Student: How does a small helical binder grip a site where aromatic rings and histidines on exposed strands are bordered by acidic loops? The target is a type II toxin-antitoxin system HicB family antitoxin from Adlercreutzia, and the binder has 65 residues.

Target: MRFTYEALLCIDDEGVYHAHLPDIESCWASADSYGEVIDALAAILEEYLEATLAAGDEAPPAQYDHRVYEGFFPVLLCVHARECTSSDVVSAAEAARMLGVSRPRVTVLVQKGMLHGYREGRNLLVSLQSIYDRLRYYPRPTASVPSYEGPDDVDVLNAEPLFDLIHPSYESEDY

Starting binder: SEEAIENATRHFRKRFKSPENQEIINALAAARTAEEVEAAIERFKDRIGPGLLFFGVMLEYAYRQ

This is the structural model for those sequences.
């Protein structure tokens, strides 16, 4: 699932890039280059969203019209939050029913990295999203496949750099 | 949140160690509302560099949430 937030950036007198998300007060970073600060902020945002969604909370609403102080420039940061959470997992037995395979086969698929899963105590928990991703290419083999079509999320983008259309603020600062 | 503000304040105190910058950080960290942050930014507008302006803007948004 994609999440887009406006980031505000500046470059200090020592050439350090600073970036924060006005909509999420804990999401800020500093780095020695534009690419590094964007990558750091994206990682912080992804972690925040994964923790927020795992807690059963909604992602904060985004605004795109923040006040921009002189010397700052806005960019759009788009990330994808797909990490397995306790609310987004099913048992290995449920995964087997969804996939139309035996429970031992689910264990093998997780061991081979063909499903995303982890142990919680003695229980194997399987990412619901990884089950949906697999079903798109490996439908249930012989049983009638349930008529469930998950949301179309094939259009998944990894965190992408913001567009160069909002190009370096130092050029804007000349005017 | 108080924890986010304290973490950011600690970071900027470590980075901007001059007495002049510490005075600005102290004024910004003493603010309790977005309006007080804006007033502190205006008070120091002739001396505040981009790094501490970033800190002040971040605090302003934290109080508006």
């Amino acid at each position: 699932m994609r999440f887009t937030y406006e980031a505000l950036l500046c470059i200090d007198d020592e050439g350090v890039y600073h970036a924060h998300l006005p909509d999420i007060e804990s999401c800020w970073a500093s780095a020695d280059s534009y690419g590094e600060v964007i990558d750091a902020l994206a990682a912080i945002l992804e972690e925040y969203l994964e923790a927020t969604l795992a807690a059963g909370d909604e992602a904060p609403p985004a605004q795109y019209d923040h006040r921009v102080y002189e010397g700052f420039f806005p960019v759009l940061l788009c990330v994808h939050a797909r990490e397995c959470t306790s609310s987004d997992v099913v048992s290995a037995a449920e995964a087997a029913r969804m996939l139309g395979v035996s429970r031992p086969r689910v264990t093998v698929l997780v061991q081979k990295g063909m499903l995303h899963g982890y142990r919680e105590g003695r229980n194997l928990l399987v990412s619901l999203q990884s089950i949906y991703d697999r079903l798109r290419y490996y439908p249930r083999p012989t049983a009638s496949v349930p008529s469930y079509e998950g949301p179309d999320d094939v259009d998944v983008l990894n965190a992408e750099p913001l567009f160069d259309l909002i190009h370096p603020s130092y050029e804007s600062e000349d005017y | 949140s108080e924890e986010a503000i304290e973490n950011a304040t600690r970071h900027f105190r470590k980075r901007f160690k001059s007495p002049e910058n510490q005075e600005i950080i102290n004024a910004l960290a003493a603010a309790r509302t977005a309006e007080e942050v804006e007033a502190a930014i205006e008070r120091f507008k002739d001396r505040i560099g981009p790094g501490l302006l970033f800190f002040g803007v971040m605090l302003e948004y934290a109080y508006r949430q």

Tutor: It has to cover the rings without burying unpaired polar groups. Here binder helix 4 lies across the strands and neighbouring loops, with helix 1 alongside. The structures and binding effects, however plausible, are all computed rather than measured. Each step is compared with the parent, the best design so far.

Student: What does Y61R do?

Tutor: It is predicted to bind much more weakly. Binder Y61, on helix 4, rests against target H20, P22 and H66 and hydrogen-bonds to the backbone of R67. With arginine, no reliable complex emerges. A positive charge may sit poorly near target R67 and the histidines.

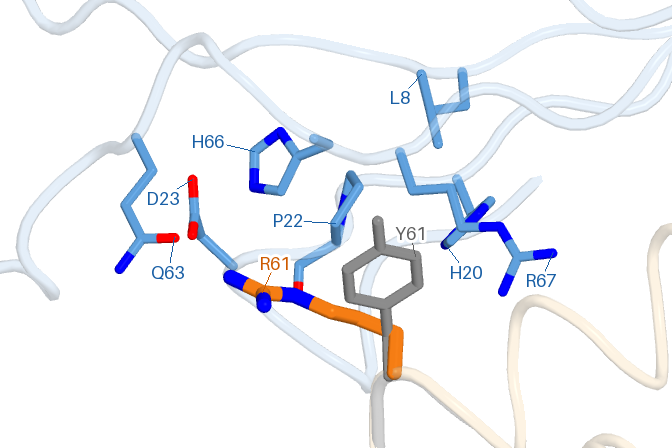
Y61R near target H20, P22, H66 and R67, with the old side chain gray, the new one orange and target residues blue. Throughout, dashed lines are the polar contacts of just the one model drawn; the text follows the consensus of the predictions, so the two can differ.

Student: And F54I?

Tutor: Predicted binding is far weaker again, and the binder's placement becomes uncertain. Its F54, also on helix 4, spans target C10, H18, A19, H20 and F72. Isoleucine is hydrophobic too, but probably cannot cover that patch as a flat ring does.

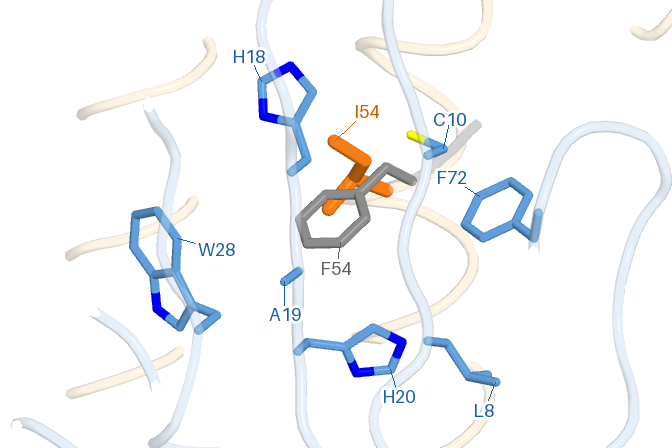
F54I beside target C10, H18, A19, H20 and F72.

Student: What about L53Y, F54Y and Q65R together?

Tutor: That variant is predicted to bind much more weakly, with no dependable pose. In the parent, L53 leans on target Y69 and F72, F54 covers the strands, and Q65 at the binder's tail hydrogen-bonds to the backbone of target P22. Burying a new hydroxyl could be costly, but no single swap can be blamed.

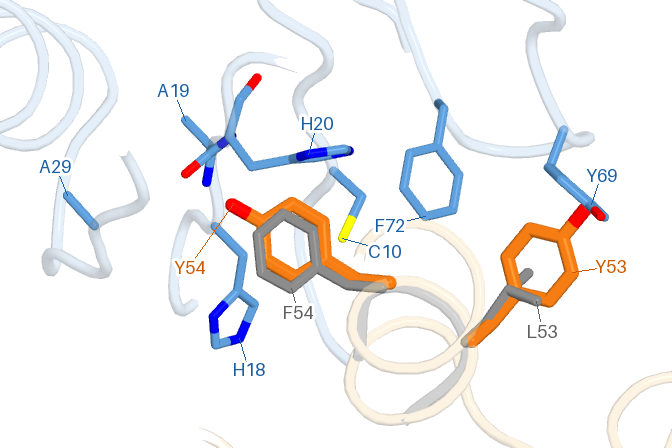
L53Y and F54Y among target C10, H18, H20, Y69 and F72.

Student: How does N7Q fare?

Tutor: Predicted binding is about the same, so the parent stays. Neither amide at this helix 1 position keeps a steady hold on the target, so the extra length appears to matter little.

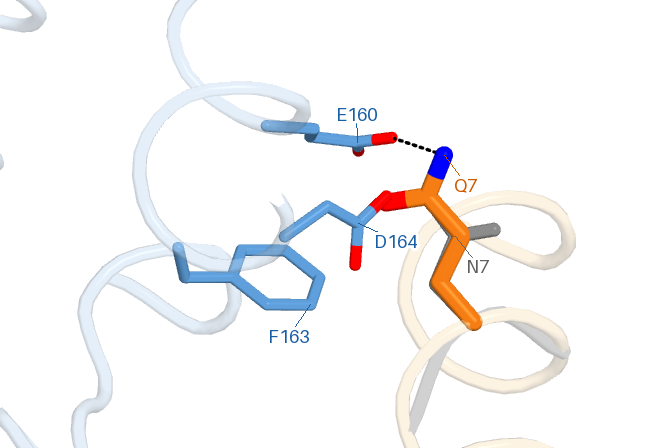
N7Q with target E160, F163 and D164.

Student: What happens with Y61S?

Tutor: It is predicted to bind more tightly and becomes the parent. Serine keeps the contact with target P22 but gives up H20, H66 and the hydrogen bond to R67. Meanwhile binder F54 reaches target W28. Perhaps a small, uncharged side chain lets helix 4 settle better, without the charge that arginine brought.

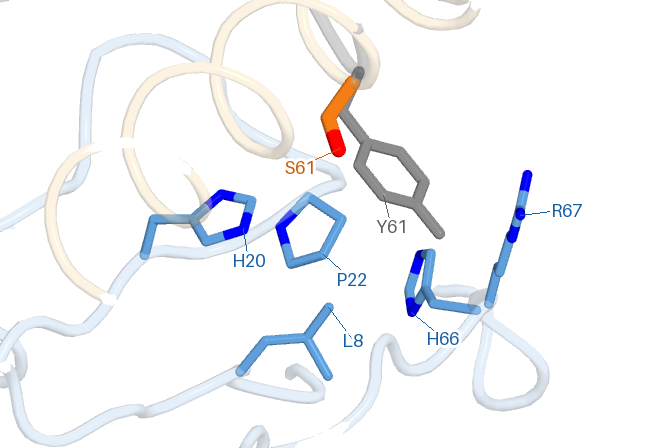
Y61S near target H20, P22, H66 and R67.

Student: And A4L, R15K and G51R?

Tutor: The trio is predicted to bind far more weakly, and no convincing complex forms. On the parent's helix 1, A4 sits against target E25 and S26, and R15 makes salt bridges with D12 and E14. G51 on helix 4 just grazes target D12 and H18. Lysine keeps the charge, so crowding by the other two is a reasonable suspicion, though untested.

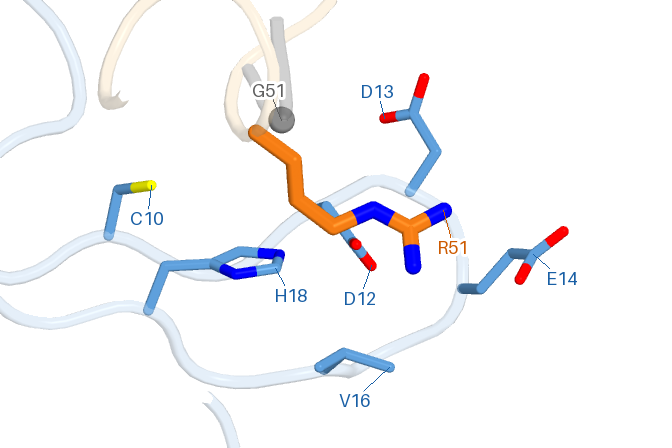
G51R near target D12, E14 and H18.

Student: What does F54V give?

Tutor: Much weaker predicted binding, with no trustworthy pose. Binder F54 now touches target C10, H18, A19, H20, W28 and F72. Valine is even smaller than isoleucine and would presumably leave much of that surface uncovered.

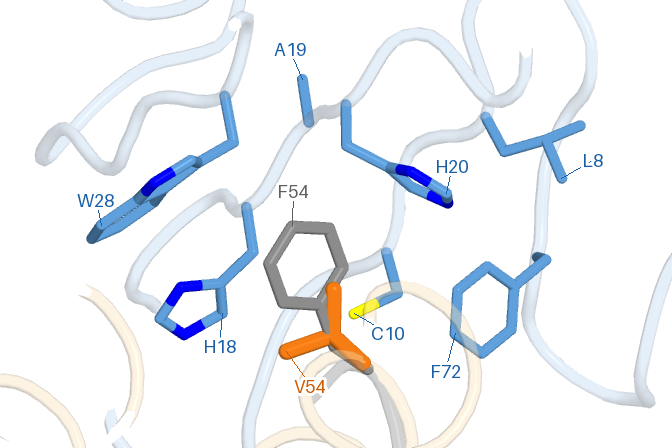
F54V beside target C10, H18, H20, W28 and F72.

Student: How about P50I, V57I and S61N?

Tutor: The variant is predicted to bind about as tightly as the parent, and is not kept. Near the start of helix 4, P50 touches target D12 and D13, whereas I50 reaches C10, D12, G71 and F72. I57 retains target Y69 and F72, and N61 retains P22. However, binder A4 leaves target E25, and binder E38 loses its salt bridge to R67. Gains and losses may cancel.

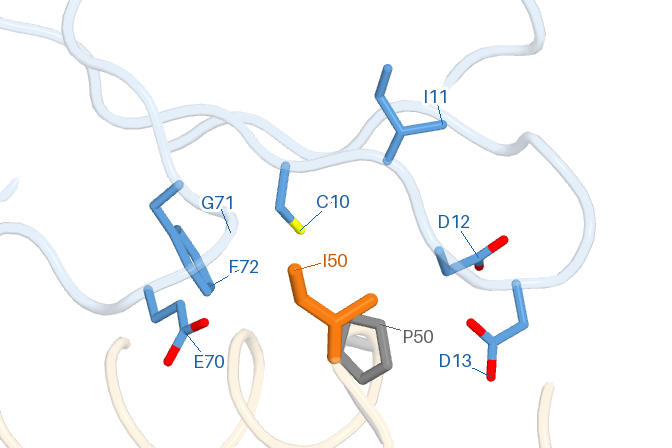
P50I among target C10, D12, D13, G71 and F72.

Student: And F12L?

Tutor: This one is predicted to bind much more weakly. Binder F12, on helix 1, lies against target W28 in the parent, and with leucine the complex cannot be placed reliably. The ring may be needed against the tryptophan, or to support the binder's own fold.

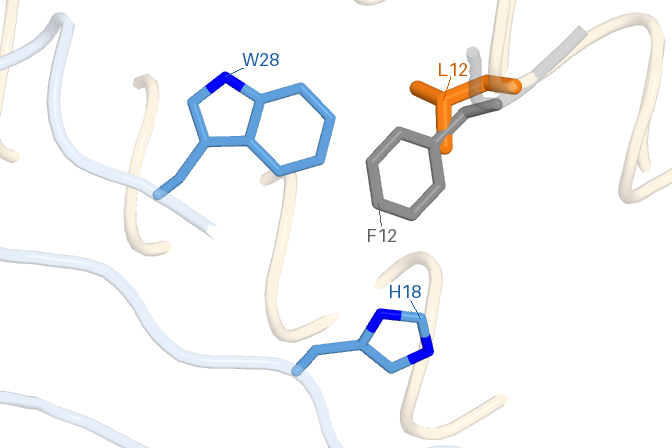
F12L beside target H18 and W28.

Student: What comes of F16L, E60M and A62G?

Tutor: Predicted binding falls sharply, leaving no credible pose. Binder F16, in a loop, only brushes target D12. On helix 4, E60 hydrogen-bonds to target Y69 and A62 touches E25. Methionine is a poor substitute for a carboxylate, and glycine tends to loosen helices, but their shares cannot be separated.

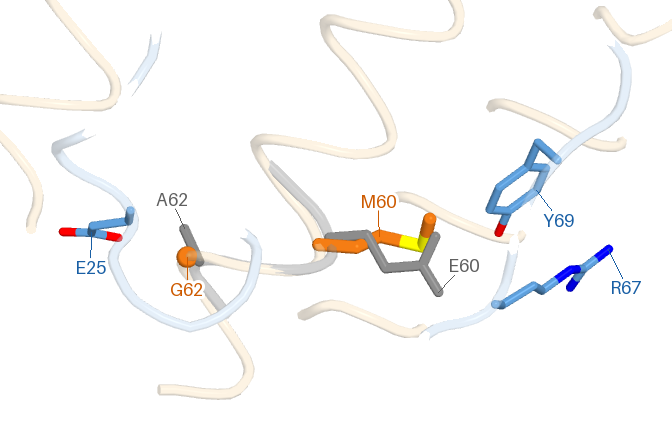
E60M and A62G near target E25, R67 and Y69.

Student: What about V57L?

Tutor: It is predicted to bind more weakly. Leucine still meets target Y69 and F72, as valine does, but the binder's A4 contact with E25, E38 salt bridge to R67 and E60 hydrogen bond to Y69 all disappear. Its longer reach may nudge the helix away. Isoleucine, branched like valine, was tolerated, though only alongside other swaps.

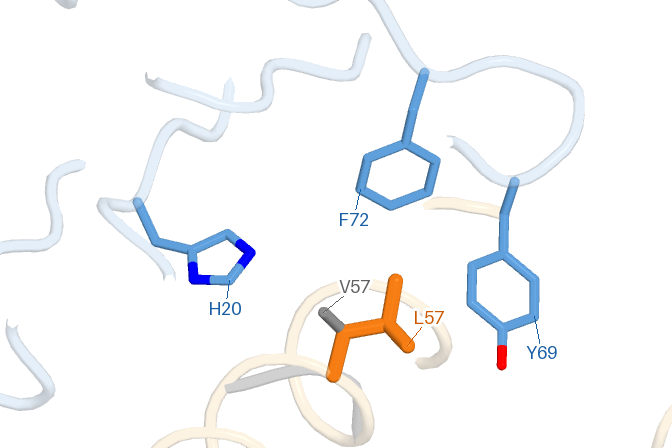
V57L beside target H20, Y69 and F72.

Student: And F16H, L53M and S61Q?

Tutor: Together they are predicted to bind far more weakly, with the pose unresolved. The swaps alter binder F16 near target D12, L53 against Y69 and F72, and S61 against P22. More flexible chains on helix 4 might fit less snugly, or losing F16 might unsettle the fold. The contacts don't decide it.

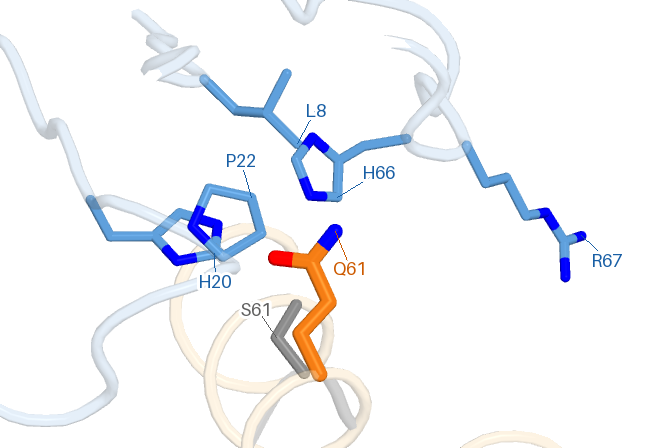
S61Q near target H20, P22, H66 and R67.

Student: How do N7G, F12Q and F16K fare?

Tutor: Predicted binding is much weaker, and no reliable arrangement appears. Binder N7 and F16 make only glancing contact with target W28 and D12 respectively, while F12 rests on W28. Losing F12 fits the F12L result, although the glycine and lysine could also contribute.

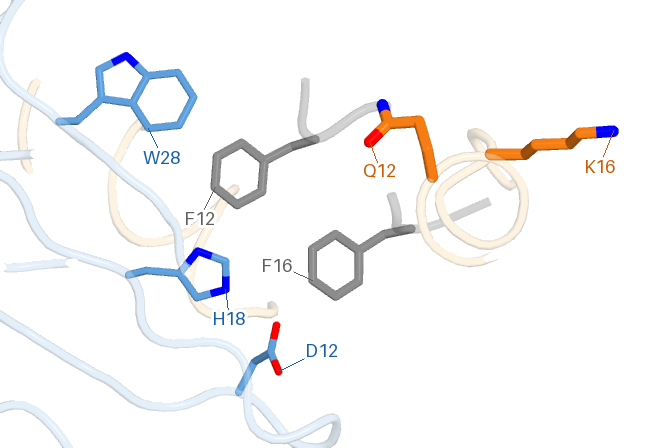
F12Q and F16K near target D12, H18 and W28.

Student: What does F54W do?

Tutor: It is predicted to bind much more weakly, with no settled pose. Tryptophan keeps an aromatic face, but its double ring may be too large for the space F54 fills between target C10, H18, H20, W28 and F72.

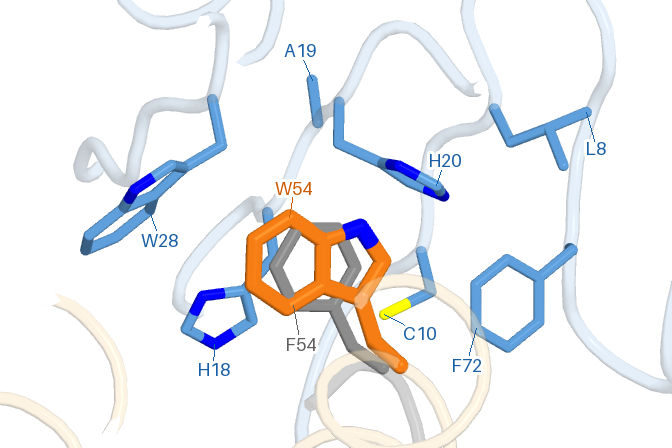
F54W among target C10, H18, H20, W28 and F72.

Student: And H11Y?

Tutor: This variant is predicted to bind more tightly, and it is the new parent, carrying Y61S as well. On helix 1, H11 touches target W28, while Y11 touches both W28 and H18. Binder F54 loses its W28 contact, but the larger ring at 11 plausibly more than compensates by bridging two strand residues.

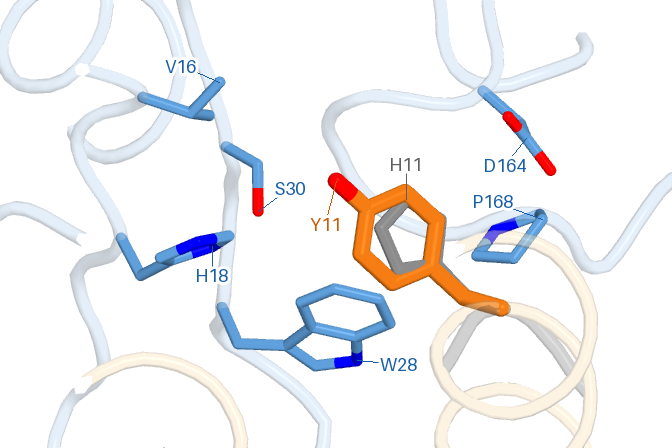
H11Y beside target V16, H18, W28 and S30.

Student: What does F54W do in this parent?

Tutor: Once more it is predicted to bind far more weakly. This time there is a pose to inspect: W54 keeps the neighbours of F54, adds target W28 and hydrogen-bonds to H20. But the binder shifts, suggesting that the ring fits only by displacing it. Extra contacts need not mean a better fit.

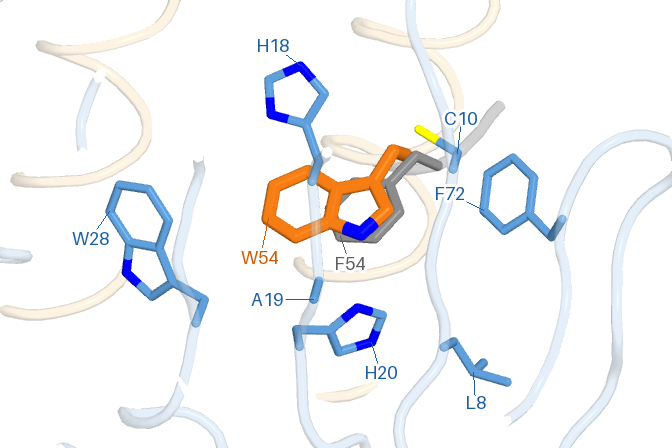
F54W among target C10, H18, A19, H20, W28 and F72.

Student: How about I41M?

Tutor: Predicted binding is essentially unchanged, and the swap is not kept. I41, on binder helix 3, sits against target Y69. Methionine only skims that ring, and binder L53 loses touch with it too. Those losses apparently cost little.

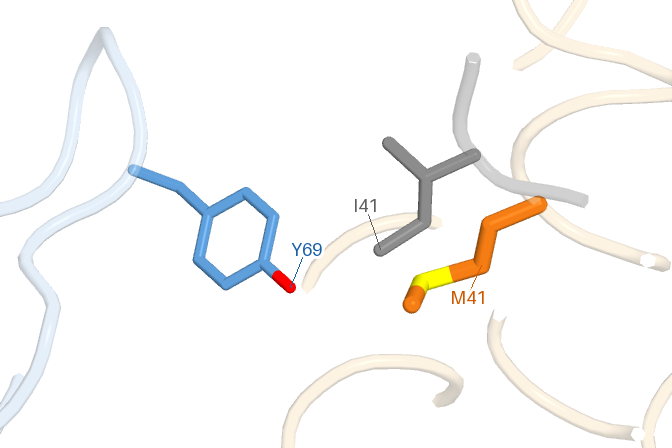
I41M beside target Y69.

Student: And N7Q, P50I and G56A?

Tutor: The combination is predicted to bind more tightly and is kept. I50 again trades target D13 for C10, G71 and F72 while retaining D12, extending the hydrophobic cover. Q7 grazes target W28, as N7 does, and also P139 and T142. Neither G56 nor A56 steadily touches the target, but alanine may stiffen helix 4. None can take sole credit: in earlier parents, N7Q alone made little difference, as did P50I with other partners.

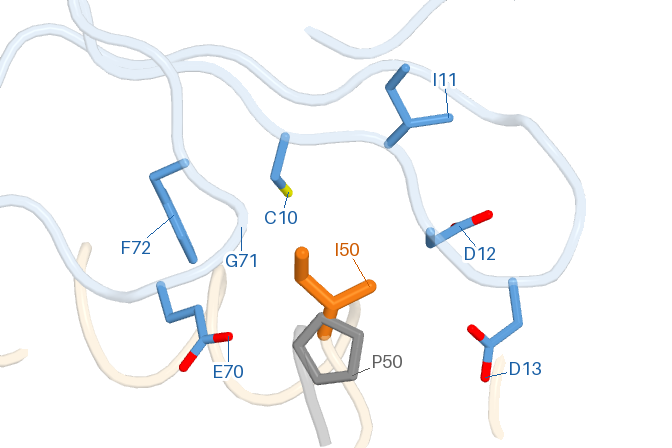
P50I beside target C10, D12, D13, G71 and F72.

Student: Which design comes out best?

Tutor: That one, which carries N7Q, H11Y, P50I, G56A and Y61S. It is predicted to bind far more tightly than the starting binder, with a confidently modelled interface.

Final binder: SEEAIEQATRYFRKRFKSPENQEIINALAAARTAEEVEAAIERFKDRIGIGLLFFAVMLESAYRQ

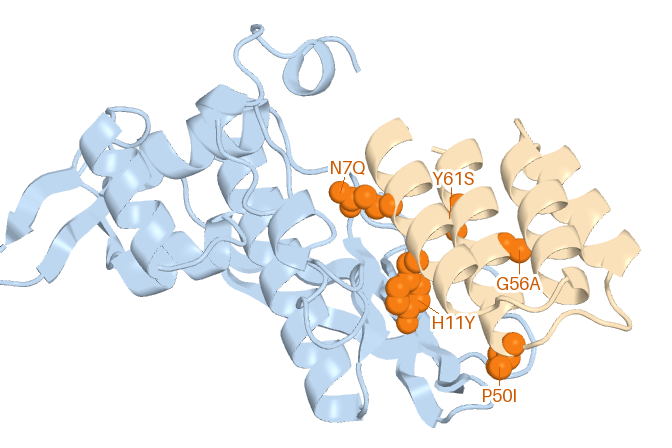
The whole final complex, with the target pale blue, the binder pale orange and the side chains that differ from the start as orange spheres.

Student: So what does this target want from a binder?

Tutor: The predictions favor closely fitted rings over its strands. Binder position 54 wants phenylalanine against target C10, H18, A19, H20 and F72. Position 12 favors phenylalanine over leucine, and position 11 tyrosine over histidine, both beside target H18 and W28. Around target Y69 and F72, the favored design uses aliphatic side chains: I50, L53 and V57. Position 61, against target P22, does best with small, neutral serine.

At the rim, that design pairs binder R15 with target D12 and E14, E38 with R67, and E60 with Y69, though none of these was tested alone. The predictions argue against branched aliphatics or tryptophan at 54, leucine at 12 or 57, and arginine at 61.